The starting design is a 78-residue helical minibinder directed at a MarR family transcriptional regulator from Bacillota, and it rests against the target with its first and third helices. All structures and binding outcomes described here come from computer prediction, and none has been measured in an experiment.

Target sequence, which may be one domain of the protein: MEKEKSICFSLKRVNHIVERGIHTSLAAAGFDEITNMHGWILGFLYHAQQPVYQKDIESNFGIARSTVTNILQLMEKKGYLTRTTDEHDARLKRLELTELGKRVHLDTIAVIDSAHDTMEAGVTDEERRICFEVLEKICKNVEKITGGE

Starting design: RDAIKALNSFKEYMRQRVKEKAKENGEESDYEFADSYLDSATESFKKSLSSHDDDDEAEAAYIEVMNQFWFIFAYLIR

Structure prediction before any mutation:
Amino acid sequence: MEKEKSICFSLKRVNHIVERGIHTSLAAAGFDEITNMHGWILGFLYHAQQPVYQKDIESNFGIARSTVTNILQLMEKKGYLTRTTDEHDARLKRLELTELGKRVHLDTIAVIDSAHDTMEAGVTDEERRICFEVLEKICKNVEKITGGE
Amino acid sequence: RDAIKALNSFKEYMRQRVKEKAKENGEESDYEFADSYLDSATESFKKSLSSHDDDDEAEAAYIEVMNQFWFIFAYLIR
């Protein structure tokens, strides 16, 4: 009986519960219409240290131009970013986060950070260390099976 | 074919961002975890992507894969 219960099945269950918990927390904070793609693009623009153009989204994420255009139009309609024609090249669409877009990004990250802290509440340093050690052993064992070596 | 190239490019984007963040924080173990996870996960997804003959279906599958990574990487690079 104990040999039929596996850590692997428990990991699958925990991951499912965690993902649902994070989505629920985002919805409760008012972000229920934000897709993960919105999150990728918001984060990309937030951390950019130079002007970002639509072609940069296409190349960095490997997504077709038409798909990127549709996503950006929706985000612009929601007020998260602006798209303007570059002053030196009319073919380039410059992207900038609005103040709302910056706020949405930071609030989303705060929700994720808080959810992670909640998940580890009550876990001791020793329990955490042992957990990582066990997980690493499992990864190495499974690599021999899935790697087909 | 184009979806597999996109996945490889996206993997390298994620790897670079995690590497930069780990350097800022001095936490090499976070980078090693992300690096191993990225290799394992992308190999699994390549099998899924190769089952789609239609380019539009392959892109949709790729985008779904992209989005499955978002929560963990948003946490890692926050």

The binder's F10, M14, M66, W70 and F73 gather around W40 of the target, while its Y13 spans the target's W40, F44, N60 and F61. Along the third helix, E59, Y62 and N67 form hydrogen bonds to the target's backbone. Toward the end of the chain, F71 and Y75 meet a largely hydrophobic surface around the target's I112, and R78 forms a salt bridge with its D113. Each design is made from the best one so far, called the parent sequence, and is compared with it. Substitution positions always refer to the binder.

The first design changes A to Q at position 6 and W to T at position 70. A6 lies against the target's G62, and W70, in the third helix, touches its N36, G39, W40, T108 and I112. The pair is predicted to impair binding severely, and the parent sequence is kept. No reliable placement of the binder emerges. Threonine probably cannot fill the space of an indole ring, although crowding by glutamine may also contribute.

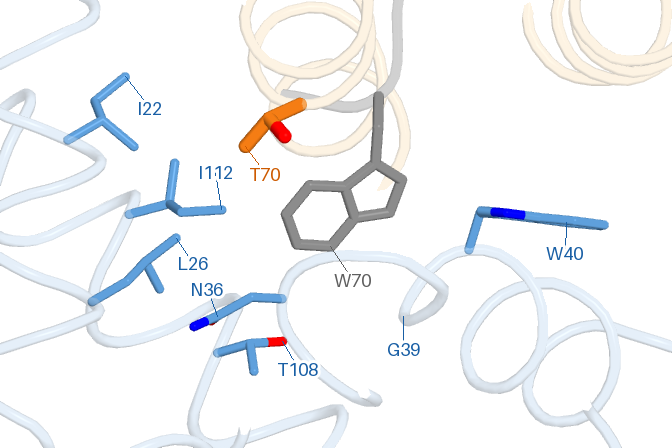
W to T at position 70, with the old side chain in gray, the new one in orange and target residues, including G39, W40 and I112, in blue. Each close-up shows one of several predicted models, with close polar atoms joined by dashes; some don't hold up in repeat predictions, and the text doesn't count them.

The next design substitutes F to V at position 73, where the third helix presents a phenyl ring to the target's W40. A large loss of binding is predicted, so the substitution is dropped. The model no longer settles on a bound arrangement. Valine is shorter and less favorable in a helix, so it may both lose the ring contact and weaken the local structure.

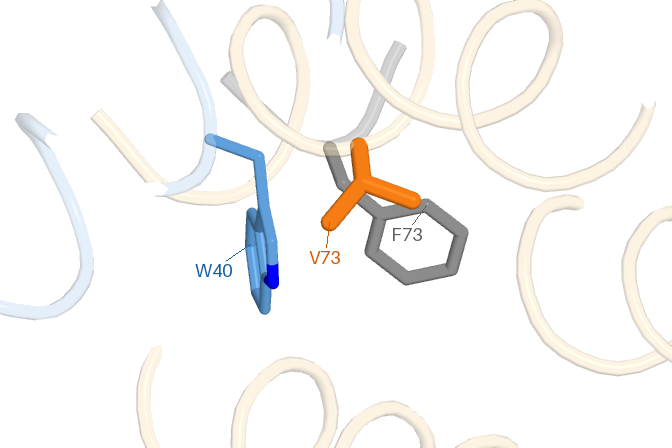
F to V at position 73, beside the target's W40.

Another design combines A to G at position 6 with F to L at position 71. A6 touches the target's G62, and F71 lies against its I22, H23, L26 and I112. Together they are predicted to improve binding, and this design becomes the parent sequence. G6 only grazes the target's S59 and N60. L71 keeps I22, H23 and I112 and exchanges L26 for E19, while the binder's Y75 gains contact with the target's D113. Smaller side chains may let the helices seat more comfortably, but neither substitution can be credited separately.

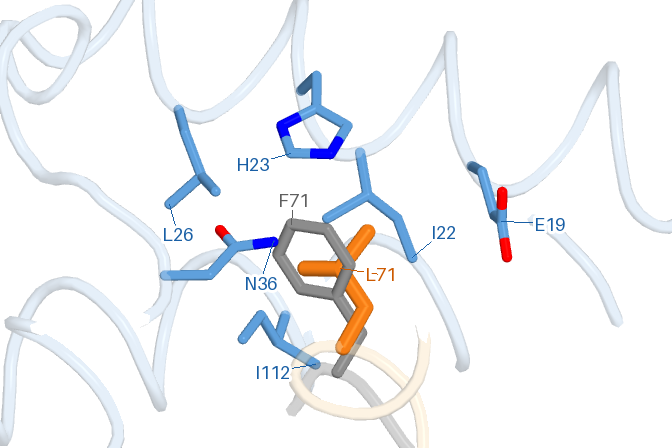
F to L at position 71, with the target's E19, I22, H23, L26 and I112.

Near the end of the third helix, I to L at position 77 alters a residue that only brushes the target's H47. This is predicted to impair binding greatly, and isoleucine stays. The resulting complex is too uncertain to interpret, and so faint an original contact does not explain why an isomer fares so differently.

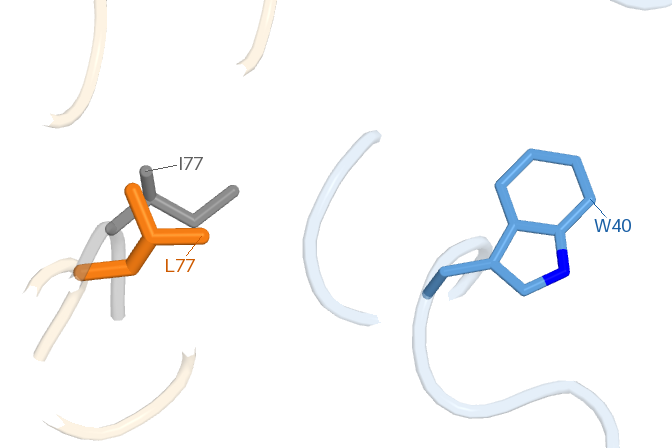
I to L at position 77, shown with the target's W40.

Q to K at position 68 replaces a third-helix glutamine that makes marginal contact with the target's E19. Predicted binding falls sharply, leaving the parent sequence as it was. Although lysine might be expected to pair with a nearby glutamate, the binder finds no dependable position on the target. The contacts offer no clear cause.

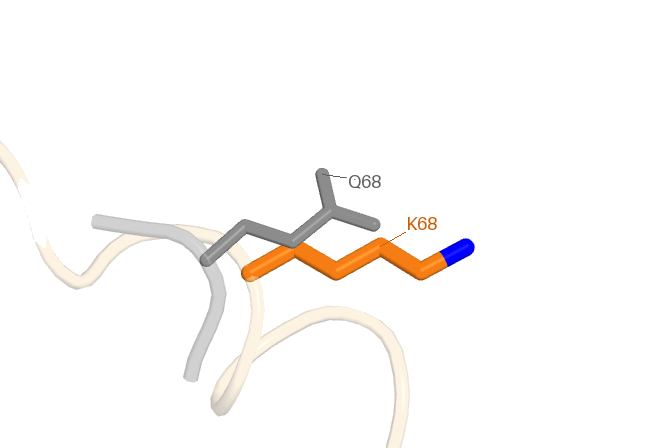
Q to K at position 68, with no target residue near enough to be drawn.

The neighboring substitution, F to M at position 69, concerns a ring at the fringe of the target's W40. Binding is predicted to remain about the same, and the substitution is not carried forward. Methionine touches W40 just as lightly. The binder's W70 picks up the target's L26, while Y75 and R78 lose packing against its D113. A flexible hydrophobic side chain seems an adequate substitute for so peripheral a contact.

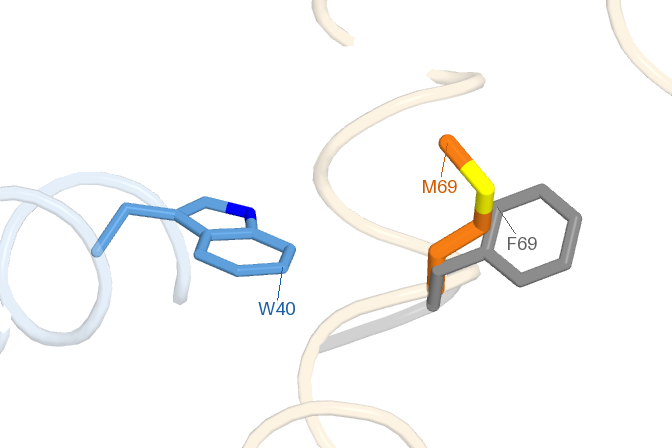
F to M at position 69, next to the target's W40.

In the first helix, D to R at position 2 is paired with Y to W at position 13. D2 has no consistent partner on the target, and in the current parent sequence Y13 rests on the target's F44. The design is predicted to improve binding, and both substitutions are carried forward. R2 reaches the target's A64, and W13 spreads over its W40, F44, N60 and F61, though the binder's L71 loses E19. The larger indole plausibly covers this aromatic patch better, but the arginine may share in the gain.

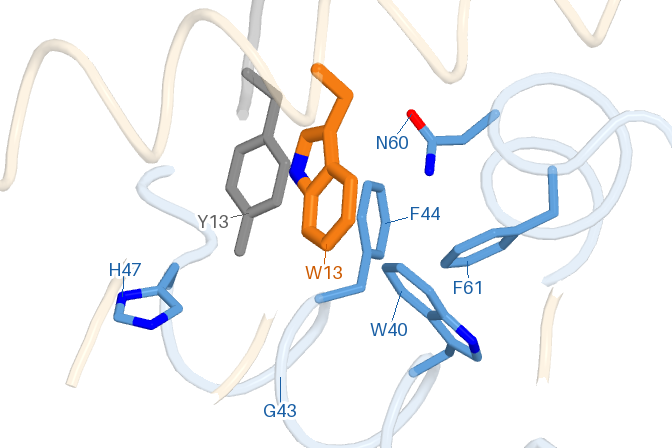
Y to W at position 13, among the target's W40, F44, N60 and F61.

The same helix then receives G to L at position 6 and F to K at position 10. G6 skims the target's S59, N60 and G62. F10 sits against its W40 and F61 and makes a backbone-to-backbone hydrogen bond with N60. The pair is predicted to impair binding heavily and is discarded. No trustworthy complex is obtained. Lysine would put a charge among aromatic rings, and leucine would add bulk close to the target's backbone, so either could be responsible.

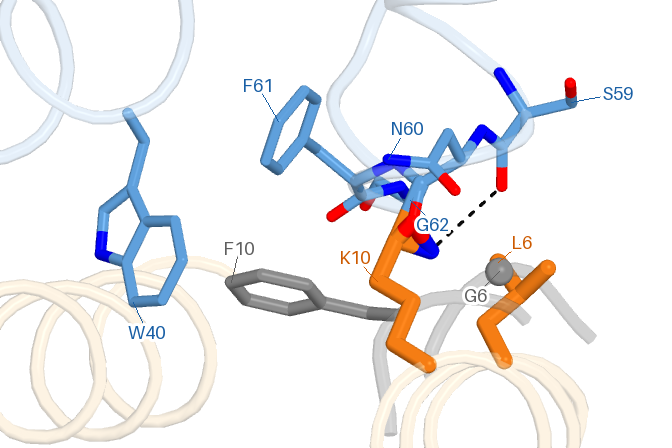
F to K at position 10 and G to L at position 6, with the target's W40, S59, N60, F61 and G62.

L to P at position 71 changes a third-helix residue that touches the target's I22, H23 and I112. It is predicted to improve binding greatly, and the design becomes the new parent sequence. Proline retains only I22. Meanwhile the binder's F69 settles onto the target's W40, and W70 loses T108. Proline lacks a backbone amide hydrogen and tends to bend a helix, so it may adjust how this segment meets the target. Relief of crowding would also fit the earlier move from phenylalanine to leucine, although the contacts establish neither explanation.

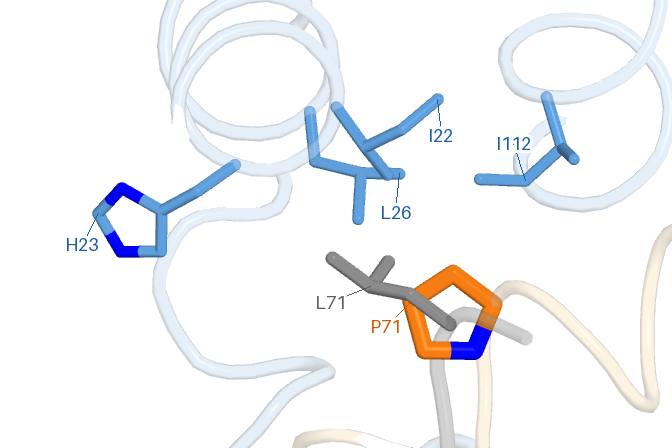
L to P at position 71, with the target's I22, H23, L26 and I112.

The following design makes N to R at position 8 and M to L at position 14, both in the first helix. N8 has no lasting target contact, whereas M14 lies on the target's W40. Binding is predicted to be much weaker, and neither substitution is kept. R8 remains out of contact and L14 still meets W40, but the binder's F69 loses W40 and its N67 loses both packing and a hydrogen bond with the target's T35. Branched leucine may disturb the cluster around W40, though an effect of arginine cannot be excluded.

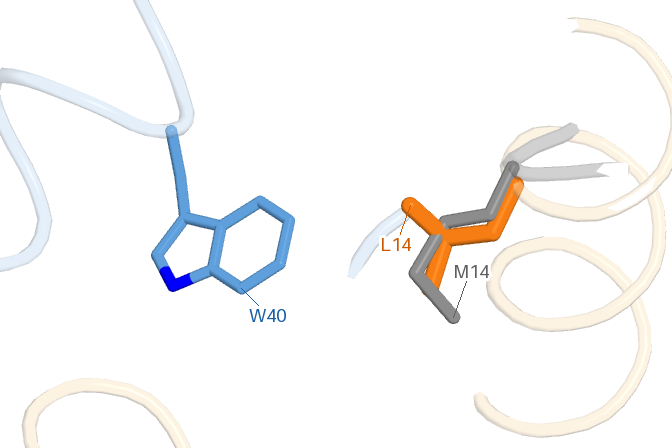
M to L at position 14, against the target's W40.

I to L at position 63 affects a third-helix residue lying against M37 and the target's own I63. It is predicted to impair binding, and the parent sequence stands. Leucine touches the same partners, so the contacts alone do not account for the loss. The branching of isoleucine may simply fit this hydrophobic spot better.

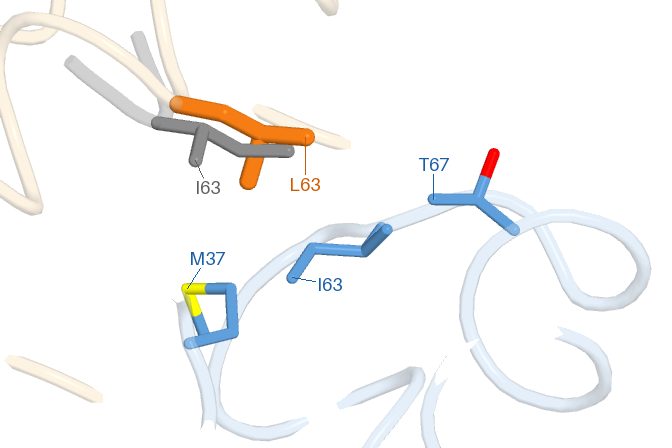
I to L at binder position 63, with the target's M37, I63 and T67.

A further design joins T to L at position 42 with Y to L at position 62. T42, in the second helix, has no steady contact with the target, while Y62 rests on the target's F61 and hydrogen bonds to its backbone. The prediction is a large impairment of binding, and both substitutions are set aside. L42 stays clear of the target, and L62 touches G62 instead of F61. The first helix gains contacts with the target's G43, N60 and G62, but the binder's W13, E59 and I63 lose packing on F61, T67 and M37, respectively. Loss of the tyrosine ring and hydroxyl is the likelier cause, though it is not isolated.

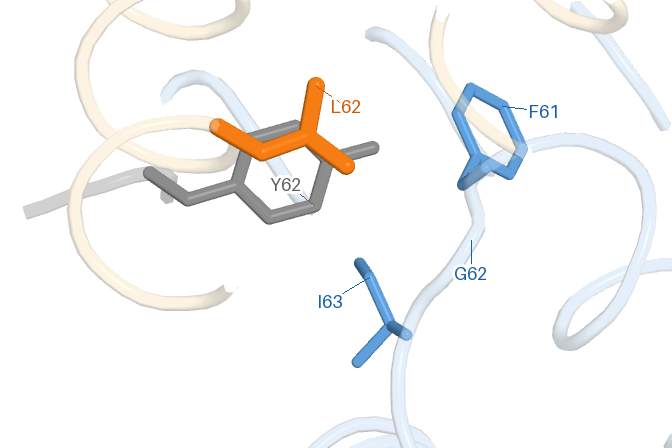
Y to L at position 62, with the target's F61, G62 and I63.

At the binder's C terminus, R to K at position 78 replaces the arginine that touches the target's D113 and forms a salt bridge with it. Predicted binding is essentially unchanged, so arginine remains. Lysine preserves both interactions, suggesting that either positive side chain serves here.

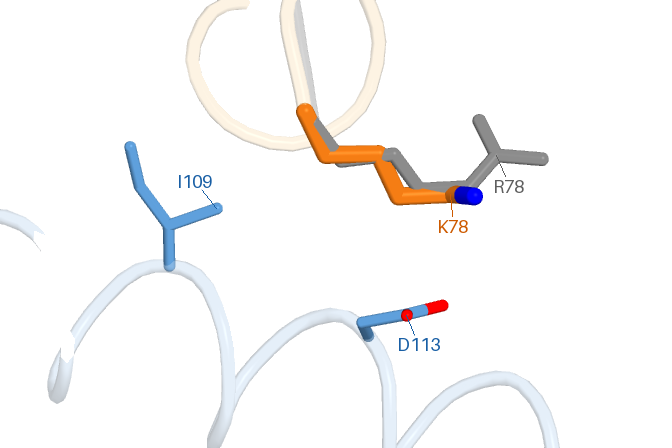
R to K at position 78, with the target's I109 and D113.

E to P at position 28, in a loop, is combined with F to Q at position 33, in the second helix. Neither original residue regularly touches the target. The design is predicted to impair binding and is not adopted. The new residues also make no steady contact, but the binder's F69 loses the target's W40. The effect is presumably indirect, perhaps through loop shape or the binder's internal packing.

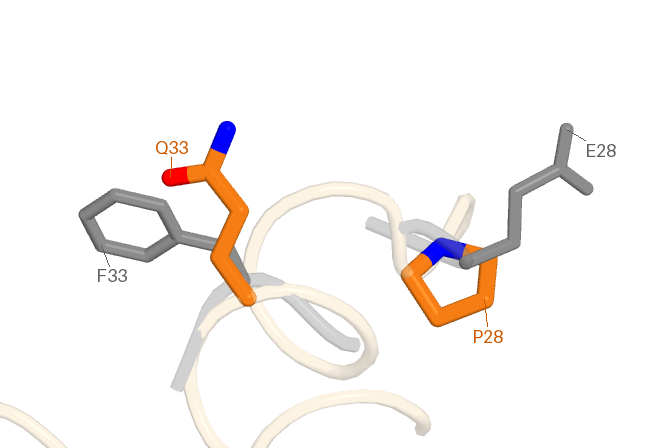
F to Q at position 33 and E to P at position 28, with no target residue within drawing range.

Y to L at position 62 returns alongside A to M at position 74. Y62 makes its ring contact and hydrogen bond with the target's F61, and A74, farther along the third helix, lightly touches the target's I109 and I112. This combination is predicted to impair binding strongly, and the parent sequence is retained. L62 merely brushes F61 and G62, while M74 reaches W40 and I109. The first helix gains the target's G43 and N60, but the binder's E59 loses packing on T67 and its N67 loses T35. The shared outcome of both L62 designs points toward a need for tyrosine, although each carries a second substitution.

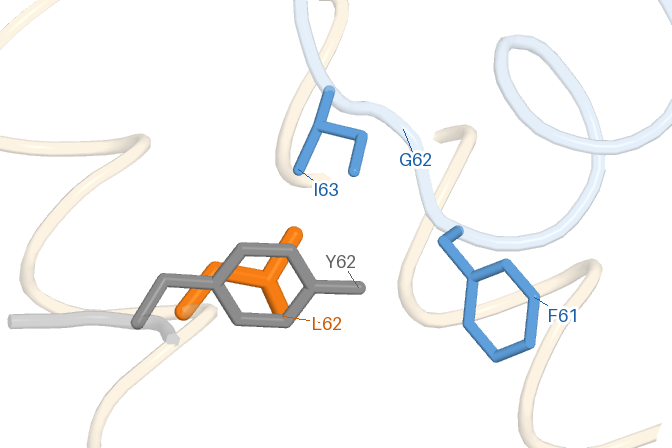
Y to L at position 62 in the design with M74, shown with the target's F61, G62 and I63.

N to G at position 67 removes a third-helix side chain. N67 lies against the target's T35 and N36 and hydrogen bonds to the backbone of T35 and M37. Weaker binding is predicted, and asparagine is kept. Glycine makes only glancing contact with N36 and W40, while the binder's F69 and P71 lose W40 and I22, respectively. Losing a polar anchor and adding backbone flexibility probably loosens this stretch of helix.

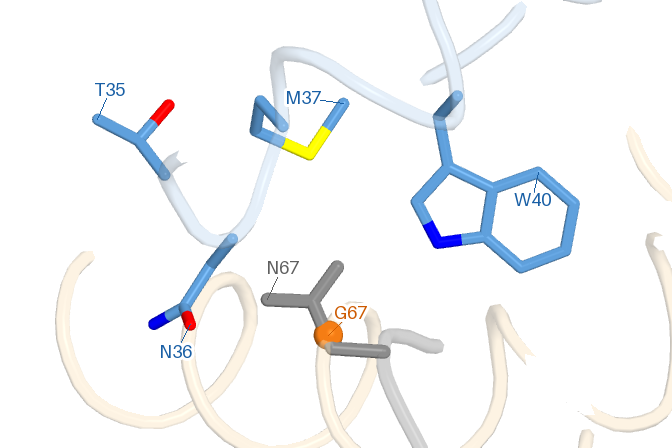
N to G at position 67, with the target's T35, N36, M37 and W40.

E to D at position 59 is made together with F to M at position 73. E59, in the third helix, touches the target's I63 and T67 and hydrogen bonds to T67 and the backbone of A64, while F73 lies on its W40. The pair is predicted to impair binding markedly, and neither is adopted. The bound position becomes uncertain. Aspartate may be too short for these hydrogen bonds, and methionine, like valine earlier, lacks the ring, but their contributions cannot be separated.

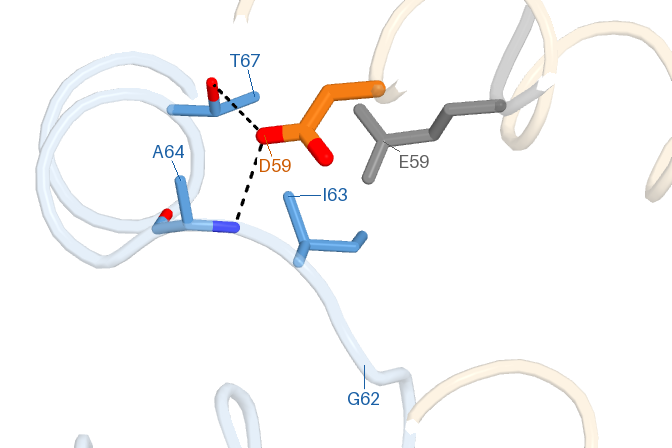
E to D at position 59, with the target's G62, I63, A64 and T67.

The best design overall is the one that introduces P71. Relative to the start, it carries D to R at position 2, A to G at position 6, Y to W at position 13 and F to P at position 71. It is predicted to bind far better than the starting design, and its interface is modelled with confidence.

Final design: RRAIKGLNSFKEWMRQRVKEKAKENGEESDYEFADSYLDSATESFKKSLSSHDDDDEAEAAYIEVMNQFWPIFAYLIR

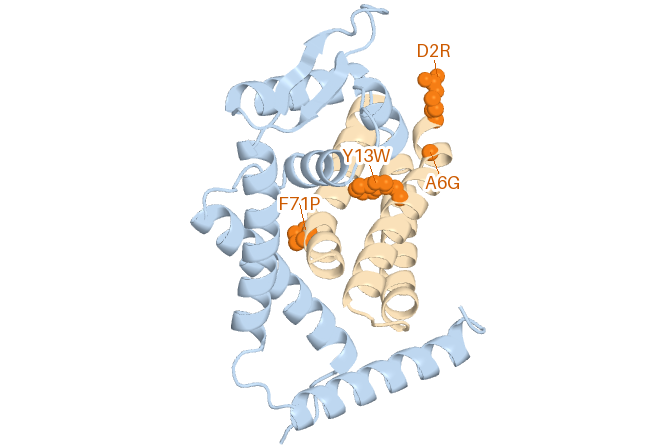
The whole final complex, with the target in pale blue, the binder in pale orange and side chains that differ from the start as orange spheres.

The predictions favor a binder that surrounds the target's W40 and neighboring F61 with aromatic and methionine side chains, here F10, W13, M14, M66, W70 and F73. Of these, only F73 is tested alone, and position 69 at the edge accepts methionine. They also favor polar side chains that reach the target's backbone: glutamate at 59, tyrosine at 62 and asparagine at 67, with the most direct evidence for the last. Isoleucine is preferred to leucine at 63, and either arginine or lysine at 78 suits the target's D113. Compact residues are favored at 71, where proline meets the target's I22, and more tentatively at 6.

The predictions argue against shrinking the central aromatic residues, placing charge among them or shortening the hydrogen-bonding side chains. They also argue against treating lightly contacting or distant positions as free to change, since substitutions at 68, at 77 and jointly at 28 and 33 all reduce predicted binding.